# Nanobody design against a DUF2493 domain-containing protein

Target, a DUF2493 domain-containing protein: MHKVFISGSMRIKNINHDVLRRIDNIIDSEFQVLVGDADGVDASIQSYLVTKGAKSVLVYCTGSQPRNNVGGWDTNNVQTNHSPGTRAYFTAKDLVMADDCDYGLMIWDAKSTGTLSNAIELLKRKKSSLVFVNKEKLFIKVKTVIDLESLVSYMSESALSKADKKIGLHLSIEKFKNEQSSLF

Starting nanobody, numbered sequentially along the chain like the target: QVQLQESGGGLVMTGGSLRLSCAVSGRNISRYAIAWFRQAPGKEREFVSGMFWATGTTYSADSVKDRFTISRDKTKNTVYLQMNSLKPEDTAVYYCAAVRAGQLTGGFTEESLPYWGQGTQVTVSS

The predicted pose of the binder on its target:
């Protein structure tokens, strides 16, 4: 059974119809949905899954209780040594989701470094993700460093600079470039 | 969607240096990869060096990576190829080419880049 890691940028309030169609296809294919417990996009994804009667859903949270589990699905309670309330504490579950999934579906505002990190973590694990660039209303499939270059080409210069500082974007690209040199 | 115009070719002695320019015009230039190719007489076009506009990440053929450097000037919308330690085998028509970044499948090949300039001749004499 295939497992799909679905996540998105915190500030996206309404999920685009094209993304909902992809979620419908995931449900109809009987794939398992791996989803976070956060407010915002995670909660919106969970609510949509309820309206569709989805049963194969696993909600990831850090600690013993999810912040949101609107469908009453099974949980994966991720343990971490990071202090509660830190970024590292809340992102610990994202890394476990990246390990557990077969594919990613990301809803991205072309700014969020958290959502971009998820796509990069899947690429490190040689897993594909499908990233919806919300402002452009289009999907970018990210399987190689070339695809990552295409994805980040939608970012502003300031968003690129922030990503470089916060998550080492340029360093990651150089590492992938050296690993994938046969593509050139 | 983009137009490319090469300049800066000419005659140069072995061991010399030359800088080629590719003026890029059009929409959404930052979403493109830009590459230099070359074609020597009687040979197929071959990849020389390329870069992704947004990130500045560069890629070069092994035969030139120690001698040629690709770069860009964002204010002039221009891509450069700095060629050092030139050899007679570098003699060719040099072309600037472009593709949308996500459409670069299979690497930098003539078939993967739909937009081309007219070329500029580089001749390296002994």
């Amino acid at each position: 059974m295939h497992k799909v890691f679905i996540s998105g940028s915190m500030r996206i309030k309404n999920i685009n119809h094209d993304v909902l169609r992809r979620i419908d296809n995931i449900i109809d294919s009987e794939f398992q949905v791996l989803v976070g417990d956060a407010d915002g996009v995670d909660a919106s994804i969970q609510s949509y899954l309820v309206t569709k009667g989805a049963k194969s859903v696993l909600v990831y949270c850090t600690g013993s209780q999810p912040r949101n589990n609107v469908g009453g699905w099974d949980t994966n309670n991720v343990q971490t040594n990071h202090s509660p309330g830190t970024r590292a504490y809340f992102t610990a579950k994202d890394l476990v989701m990246a390990d557990d999934c077969d594919y990613g579906l990301m809803i991205w505002d072309a700014k969020s470094t958290g959502t971009l990190s998820n796509a990069i973590e899947l690429l490190k694990r040689k897993k594909s993700s499908l990233v919806f660039v919300n402002k452009e209303k289009l999907f970018i499939k990210v399987k190689t460093v070339i695809d990552l270059e295409s994805l980040v080409s939608y970012m502003s210069e300031s968003a690129l600079s922030k990503a470089d500082k916060k998550i080492g974007l340029h360093l990651s690209i150089e590492k992938f470039k050296n690993e994938q040199s046969s593509l050139f | 969607q983009v137009q490319l115009q090469e300049s800066g070719g000419g005659l140069v002695m072995t061991g010399g240096s030359l800088r080629l320019s590719c003026a890029v015009s059009g929409r959404n230039i930052s979403r493109y990869a830009i590459a230099w190719f070359r074609q020597a007489p009687g040979k197929e076009r071959e990849f020389v060096s390329g870069m992704f506009w947004a990130t500045g990440t560069t890629y070069s053929a092994d035969s030139v990576k120690d001698r040629f450097t690709i770069s860009r000037d964002k204010t002039k919308n221009t891509v450069y190829l700095q060629m050092n330690s030139l050899k007679p085998e570098d003699t060719a028509v040099y072309y600037c080419a472009a593709v949308r970044a996500g459409q670069l499948t299979g690497g930098f090949t003539e078939e993967s880049l739909p937009y081309w300039g007219q070329g500029t001749q580089v001749t390296v004499s002994s």

All structures and binding effects described here are computed predictions, not measurements.

## CDR2 and the target's helices

Trial 1 changes the binder's phenylalanine 52 to glycine and threonine 57 to tyrosine, and the modelled interface deteriorates sharply. In the template, initially the starting nanobody, Phe52 rests on the target's Ile146 and Glu149, while Thr57 hydrogen-bonds to Glu149. The variant cannot be docked reliably, perhaps because one change removes a ring and the other crowds a polar contact.

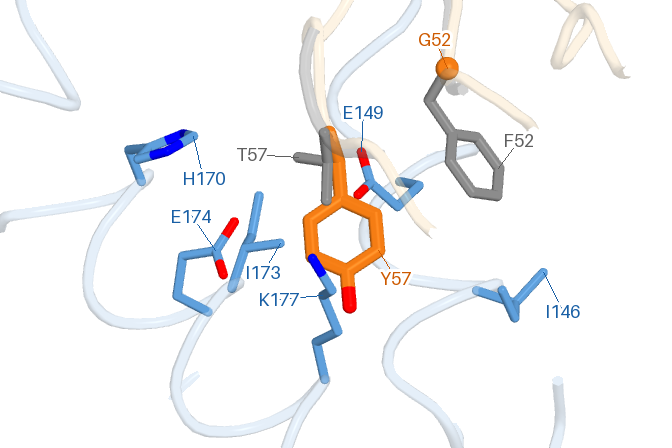
Phenylalanine 52 to glycine and threonine 57 to tyrosine, overlaid on the template's pose near target Ile146, Glu149 and Lys177, with old side chains gray, new ones orange and target residues blue. Here and below, any dashes link polar atoms that lie close in one sampled model; the text counts only contacts that most of the models share.

Trial 2, phenylalanine 52 to tyrosine with alanine 54 to valine, comes out far behind in the prediction. Tyr52 keeps target Glu149 but loses Ile146, and Val54 lies against target Ser153 as alanine does. The added hydroxyl may suit the greasy isoleucine poorly.

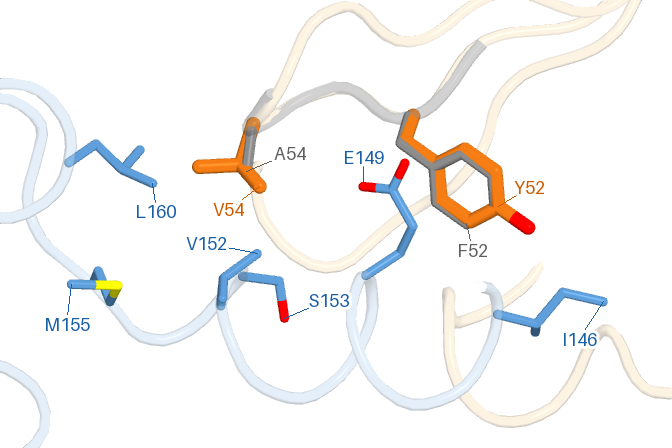
Phenylalanine 52 to tyrosine and alanine 54 to valine, near target Ile146, Glu149 and Ser153.

In trial 3, alanine 54 to tyrosine and alanine 101 to valine are expected to reduce affinity greatly. Tyr54 reaches the target's Ser156, Glu157 and Leu160, bonding to the Glu157 backbone, and Val101 in CDR3 meets target Ser150 and Ser153. Binder Phe52, however, comes away from Ile146, so the added bulk may disturb existing packing.

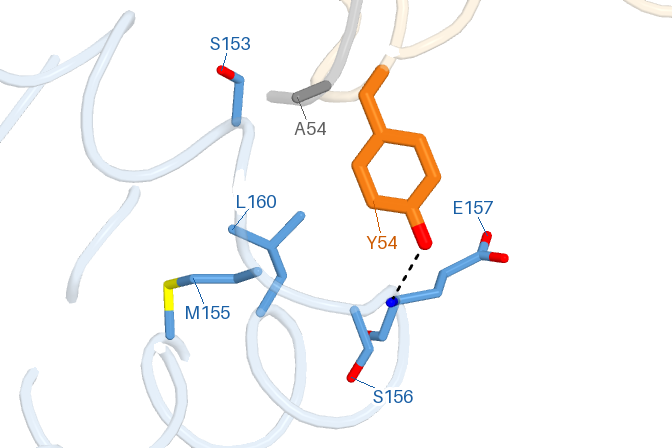
Alanine 54 to tyrosine, beside target Ser156, Glu157 and Leu160.

## Contacts across the three loops

Trial 4 takes arginine 31 to proline and threonine 55 to alanine, which is expected to hurt badly. In the template, CDR1's Arg31 forms a salt bridge with target Glu136 and leans on Tyr154, while Thr55 hydrogen-bonds to target Glu149. Neither new side chain can make those polar interactions, and no dependable binding mode emerges.

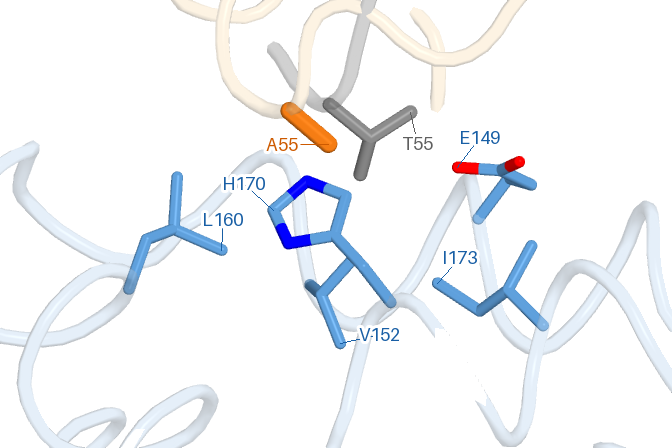
Threonine 55 to alanine, near target Glu149 and His170.

With phenylalanine 52 to isoleucine and glycine 102 to alanine, trial 5 falls far behind in the prediction. The variant's placement is too uncertain to read contacts from. Isoleucine is hydrophobic but lacks the flat ring, and Gly102 bonds to target Ser150 through its backbone, an approach that even a methyl group might obstruct.

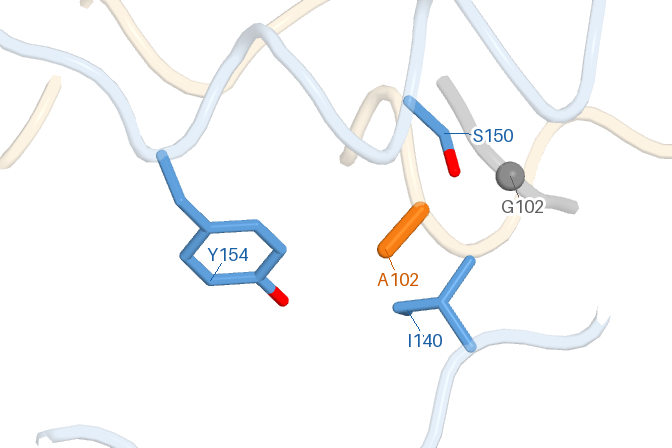
Glycine 102 to alanine, near target Ser150 and Tyr154.

Trial 6 changes alanine 54 to phenylalanine and leucine 104 to valine, leaving the modelled interface about as good as before. Phe54 spreads from the target's Ser153 onto Val152, Met155, Glu157 and Leu160. Val104 keeps target Ile146 and adds a backbone bond to Ser150, but binder Arg31 loses its salt bridge. Gains and losses may cancel, and the template stays unchanged.

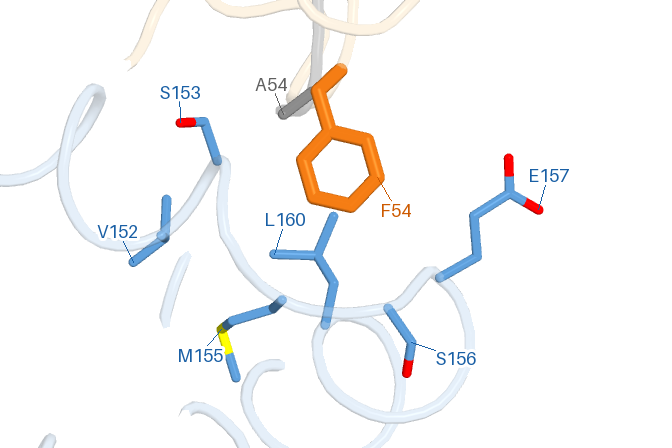
Alanine 54 to phenylalanine, among target Val152, Ser153, Met155 and Leu160.

Tyrosine 59 to threonine and leucine 104 to asparagine, in trial 7, are expected to reduce affinity severely. Thr59 touches target Ile146 instead of Lys177 and Phe184, while Asn104 trades Ile146 for a hydrogen bond to target Ser150. The nanobody shifts, and its Thr55 and Thr57 both lose their bonds to Glu149. New contacts, including a salt bridge from binder Arg100 to target Glu136, apparently do not compensate.

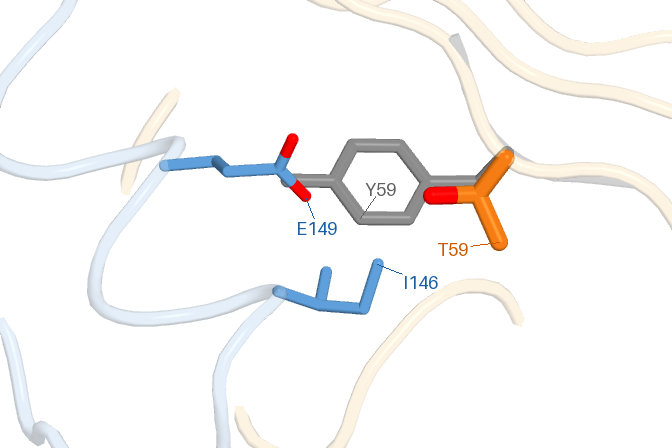
Tyrosine 59 to threonine near target Ile146 and Glu149, with the old binder laid onto the new pose.

## CDR1, CDR2 and the surface around target Ser153

Trial 8 combines serine 30 to asparagine with alanine 54 to phenylalanine, and the modelled interface improves. Ser30 only grazes target Ser153, whereas the longer Asn30 hydrogen-bonds to its backbone. Phe54 covers the target's Val152, Ser153, Met155, Ser156 and Leu160, a largely nonpolar patch that suits a ring. Because Phe54 also appears in the neutral trial 6, it cannot take sole credit. Both changes enter the template.

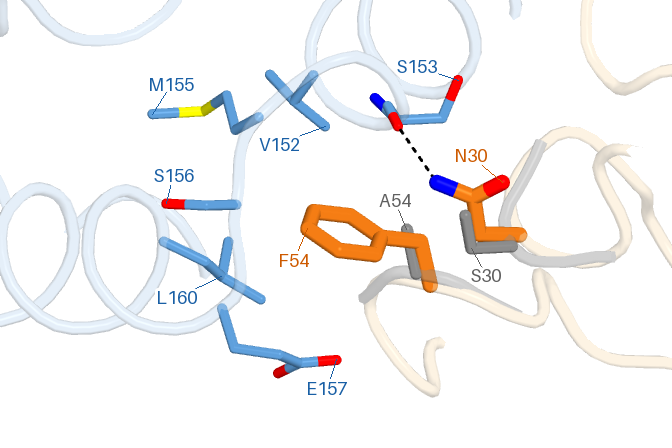
Serine 30 to asparagine and alanine 54 to phenylalanine, near target Ser153, Met155 and Leu160.

In trial 9, threonine 55 to serine and threonine 57 to asparagine are expected to hurt considerably. Both replacements still hydrogen-bond to target Glu149, but position 55 loses its packing and backbone bond with target His170, and position 57 leaves target Ile173. The pose moves, and binder Phe54 slips off Met155. Threonine's branched shape probably matters alongside its hydroxyl.

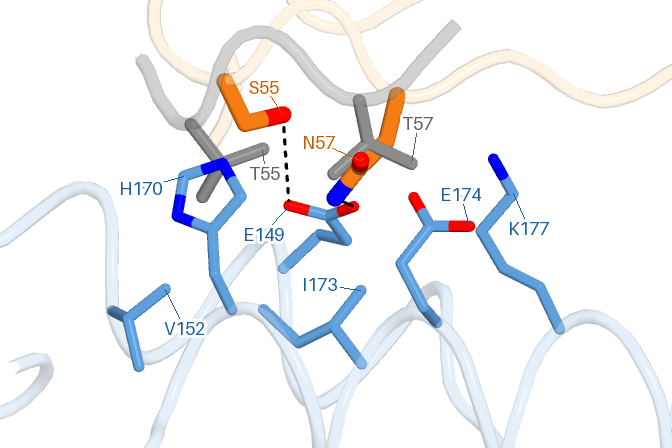
Threonine 55 to serine and threonine 57 to asparagine, near target Glu149, His170 and Ile173.

Trial 10 changes arginine 31 to tyrosine and glycine 106 to arginine, and the modelled interface deteriorates markedly. Tyr31 lies against target Ser153 and Tyr154 but has no charge to pair with Glu136. Arg106, like the glycine, merely brushes target Leu183, so it offers little in return and may restrict the loop's shape.

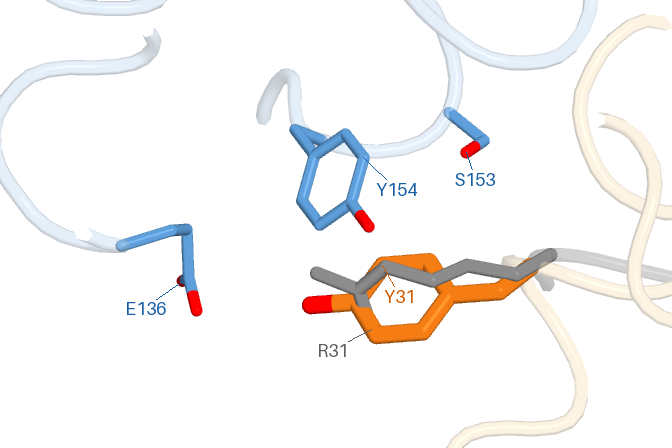
Arginine 31 to tyrosine, near target Glu136, Ser153 and Tyr154.

Trial 11, phenylalanine 52 to serine with threonine 58 to glutamate, lands far behind in the prediction and yields no trustworthy complex. In the current template, Phe52 contacts target Glu149 and Phe184, a space serine is probably too small to fill. Thr58 binds target Lys177 through its backbone, so glutamate's contribution is unclear.

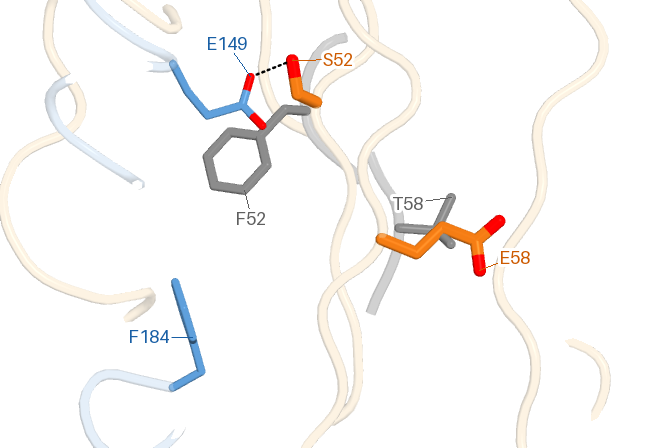
Phenylalanine 52 to serine and threonine 58 to glutamate, with target Glu149 and Phe184.

For trial 12, phenylalanine 54 to tryptophan and threonine 58 to alanine are expected to reduce affinity substantially. Trp54 gains a bond to the backbone of target Glu149 but gives up Met155 and Ser156. Ala58 retains the backbone bond to target Lys177. The visible loss points to a poorer fit for the larger ring, though the changes are not tested separately.

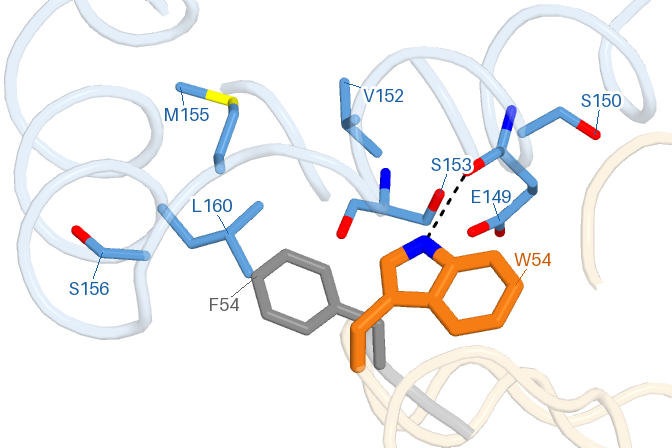
Phenylalanine 54 to tryptophan, near target Glu149, Met155 and Leu160.

## CDR3 and the patch at target Leu160

Trial 13 changes arginine 100 to leucine and threonine 109 to tyrosine, and the pair is expected to enhance affinity. Arg100 only skims target Tyr154, and neither new residue contacts the target consistently. The nanobody repositions: its Arg31 bonds to the Met155 backbone, framework Phe47 meets target Phe184, and Phe54 reaches target Glu157. The salt bridge from binder Lys74 to Glu157 disappears, as does some packing by binder Arg31 and Ala101. The benefit may be indirect, through the shape of CDR3. This variant becomes the template.

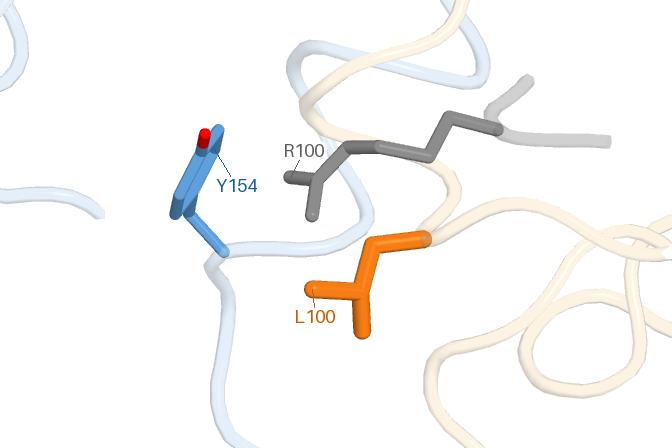
Arginine 100 to leucine, near target Tyr154.

Phenylalanine 54 to threonine and alanine 101 to proline put trial 14 far behind in the prediction. Thr54 keeps only the target's Ser153 and Leu160. Pro101, which has no backbone amide hydrogen, touches target Ser150 without alanine's hydrogen bond. Binder Arg31 and Lys74 regain their salt bridges, but these apparently cannot offset the lost packing and backbone bonds.

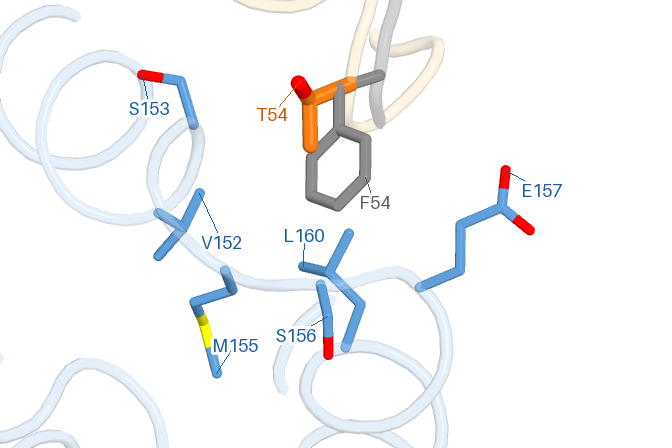
Phenylalanine 54 to threonine, beside target Val152, Ser153, Met155 and Leu160.

Trial 15 takes phenylalanine 108 to leucine and glutamate 110 to leucine, and the modelled interface deteriorates steeply. Position 108 moves from target Ile146 to Phe184, and as the pose shifts, binder Tyr59 loses Ile146 and Glu149. Position 110 has no stable target contact either way. Weaker coverage of Ile146 is a plausible cause.

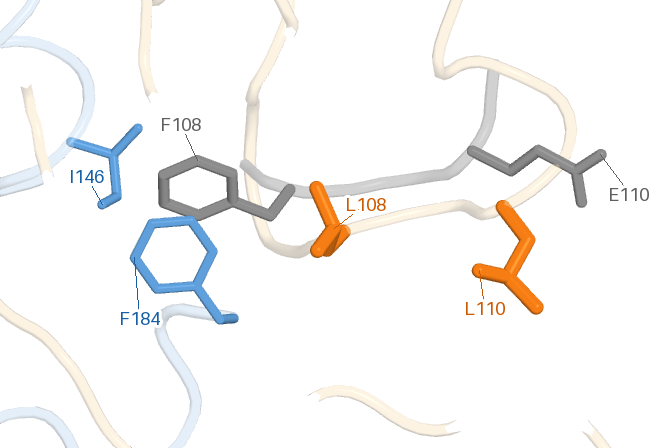
Phenylalanine 108 to leucine and glutamate 110 to leucine, with target Ile146 and Phe184.

## What the target wants

The best design is the trial 13 variant, carrying Asn30, Phe54, Leu100 and Tyr109. It comes out far ahead of the start in the prediction, with a confidently modelled interface.

Its sequence: QVQLQESGGGLVMTGGSLRLSCAVSGRNINRYAIAWFRQAPGKEREFVSGMFWFTGTTYSADSVKDRFTISRDKTKNTVYLQMNSLKPEDTAVYYCAAVLAGQLTGGFYEESLPYWGQGTQVTVSS

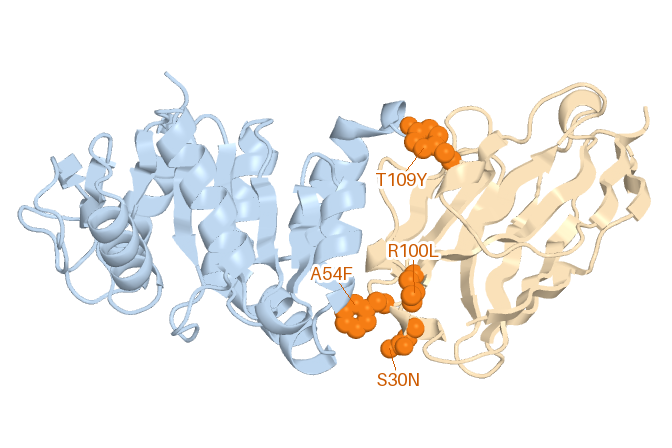
The whole final complex, with the target pale blue, the binder pale orange and side chains that differ from the start as orange spheres.

The predictions favor hydrophobic cover for the target's Ile146, supplied by binder Phe52, Tyr59, Leu104 and Phe108, with Phe47 and Tyr59 against target Phe184. Valine appears tolerable at binder position 104. At position 54, phenylalanine best suits the target's Val152, Met155 and Leu160.

Target Glu149 is the polar center, hydrogen-bonded by binder Thr55, Thr57 and Tyr59. Backbone bonds surround it: binder Thr58 to target Lys177, the small Ala101 and Gly102 to target Ser150, Ser153 and Tyr154, and Arg31 to the main chain of target Ser153 and Met155. The starting salt bridges seem dispensable.

The predictions argue against replacing the binder's Phe52, Arg31 or paired threonines, shrinking Tyr59 or Phe108, enlarging residues 101 and 102, or swapping Phe54 for tryptophan or threonine. Since every trial makes two changes, these preferences are inferences from pairs.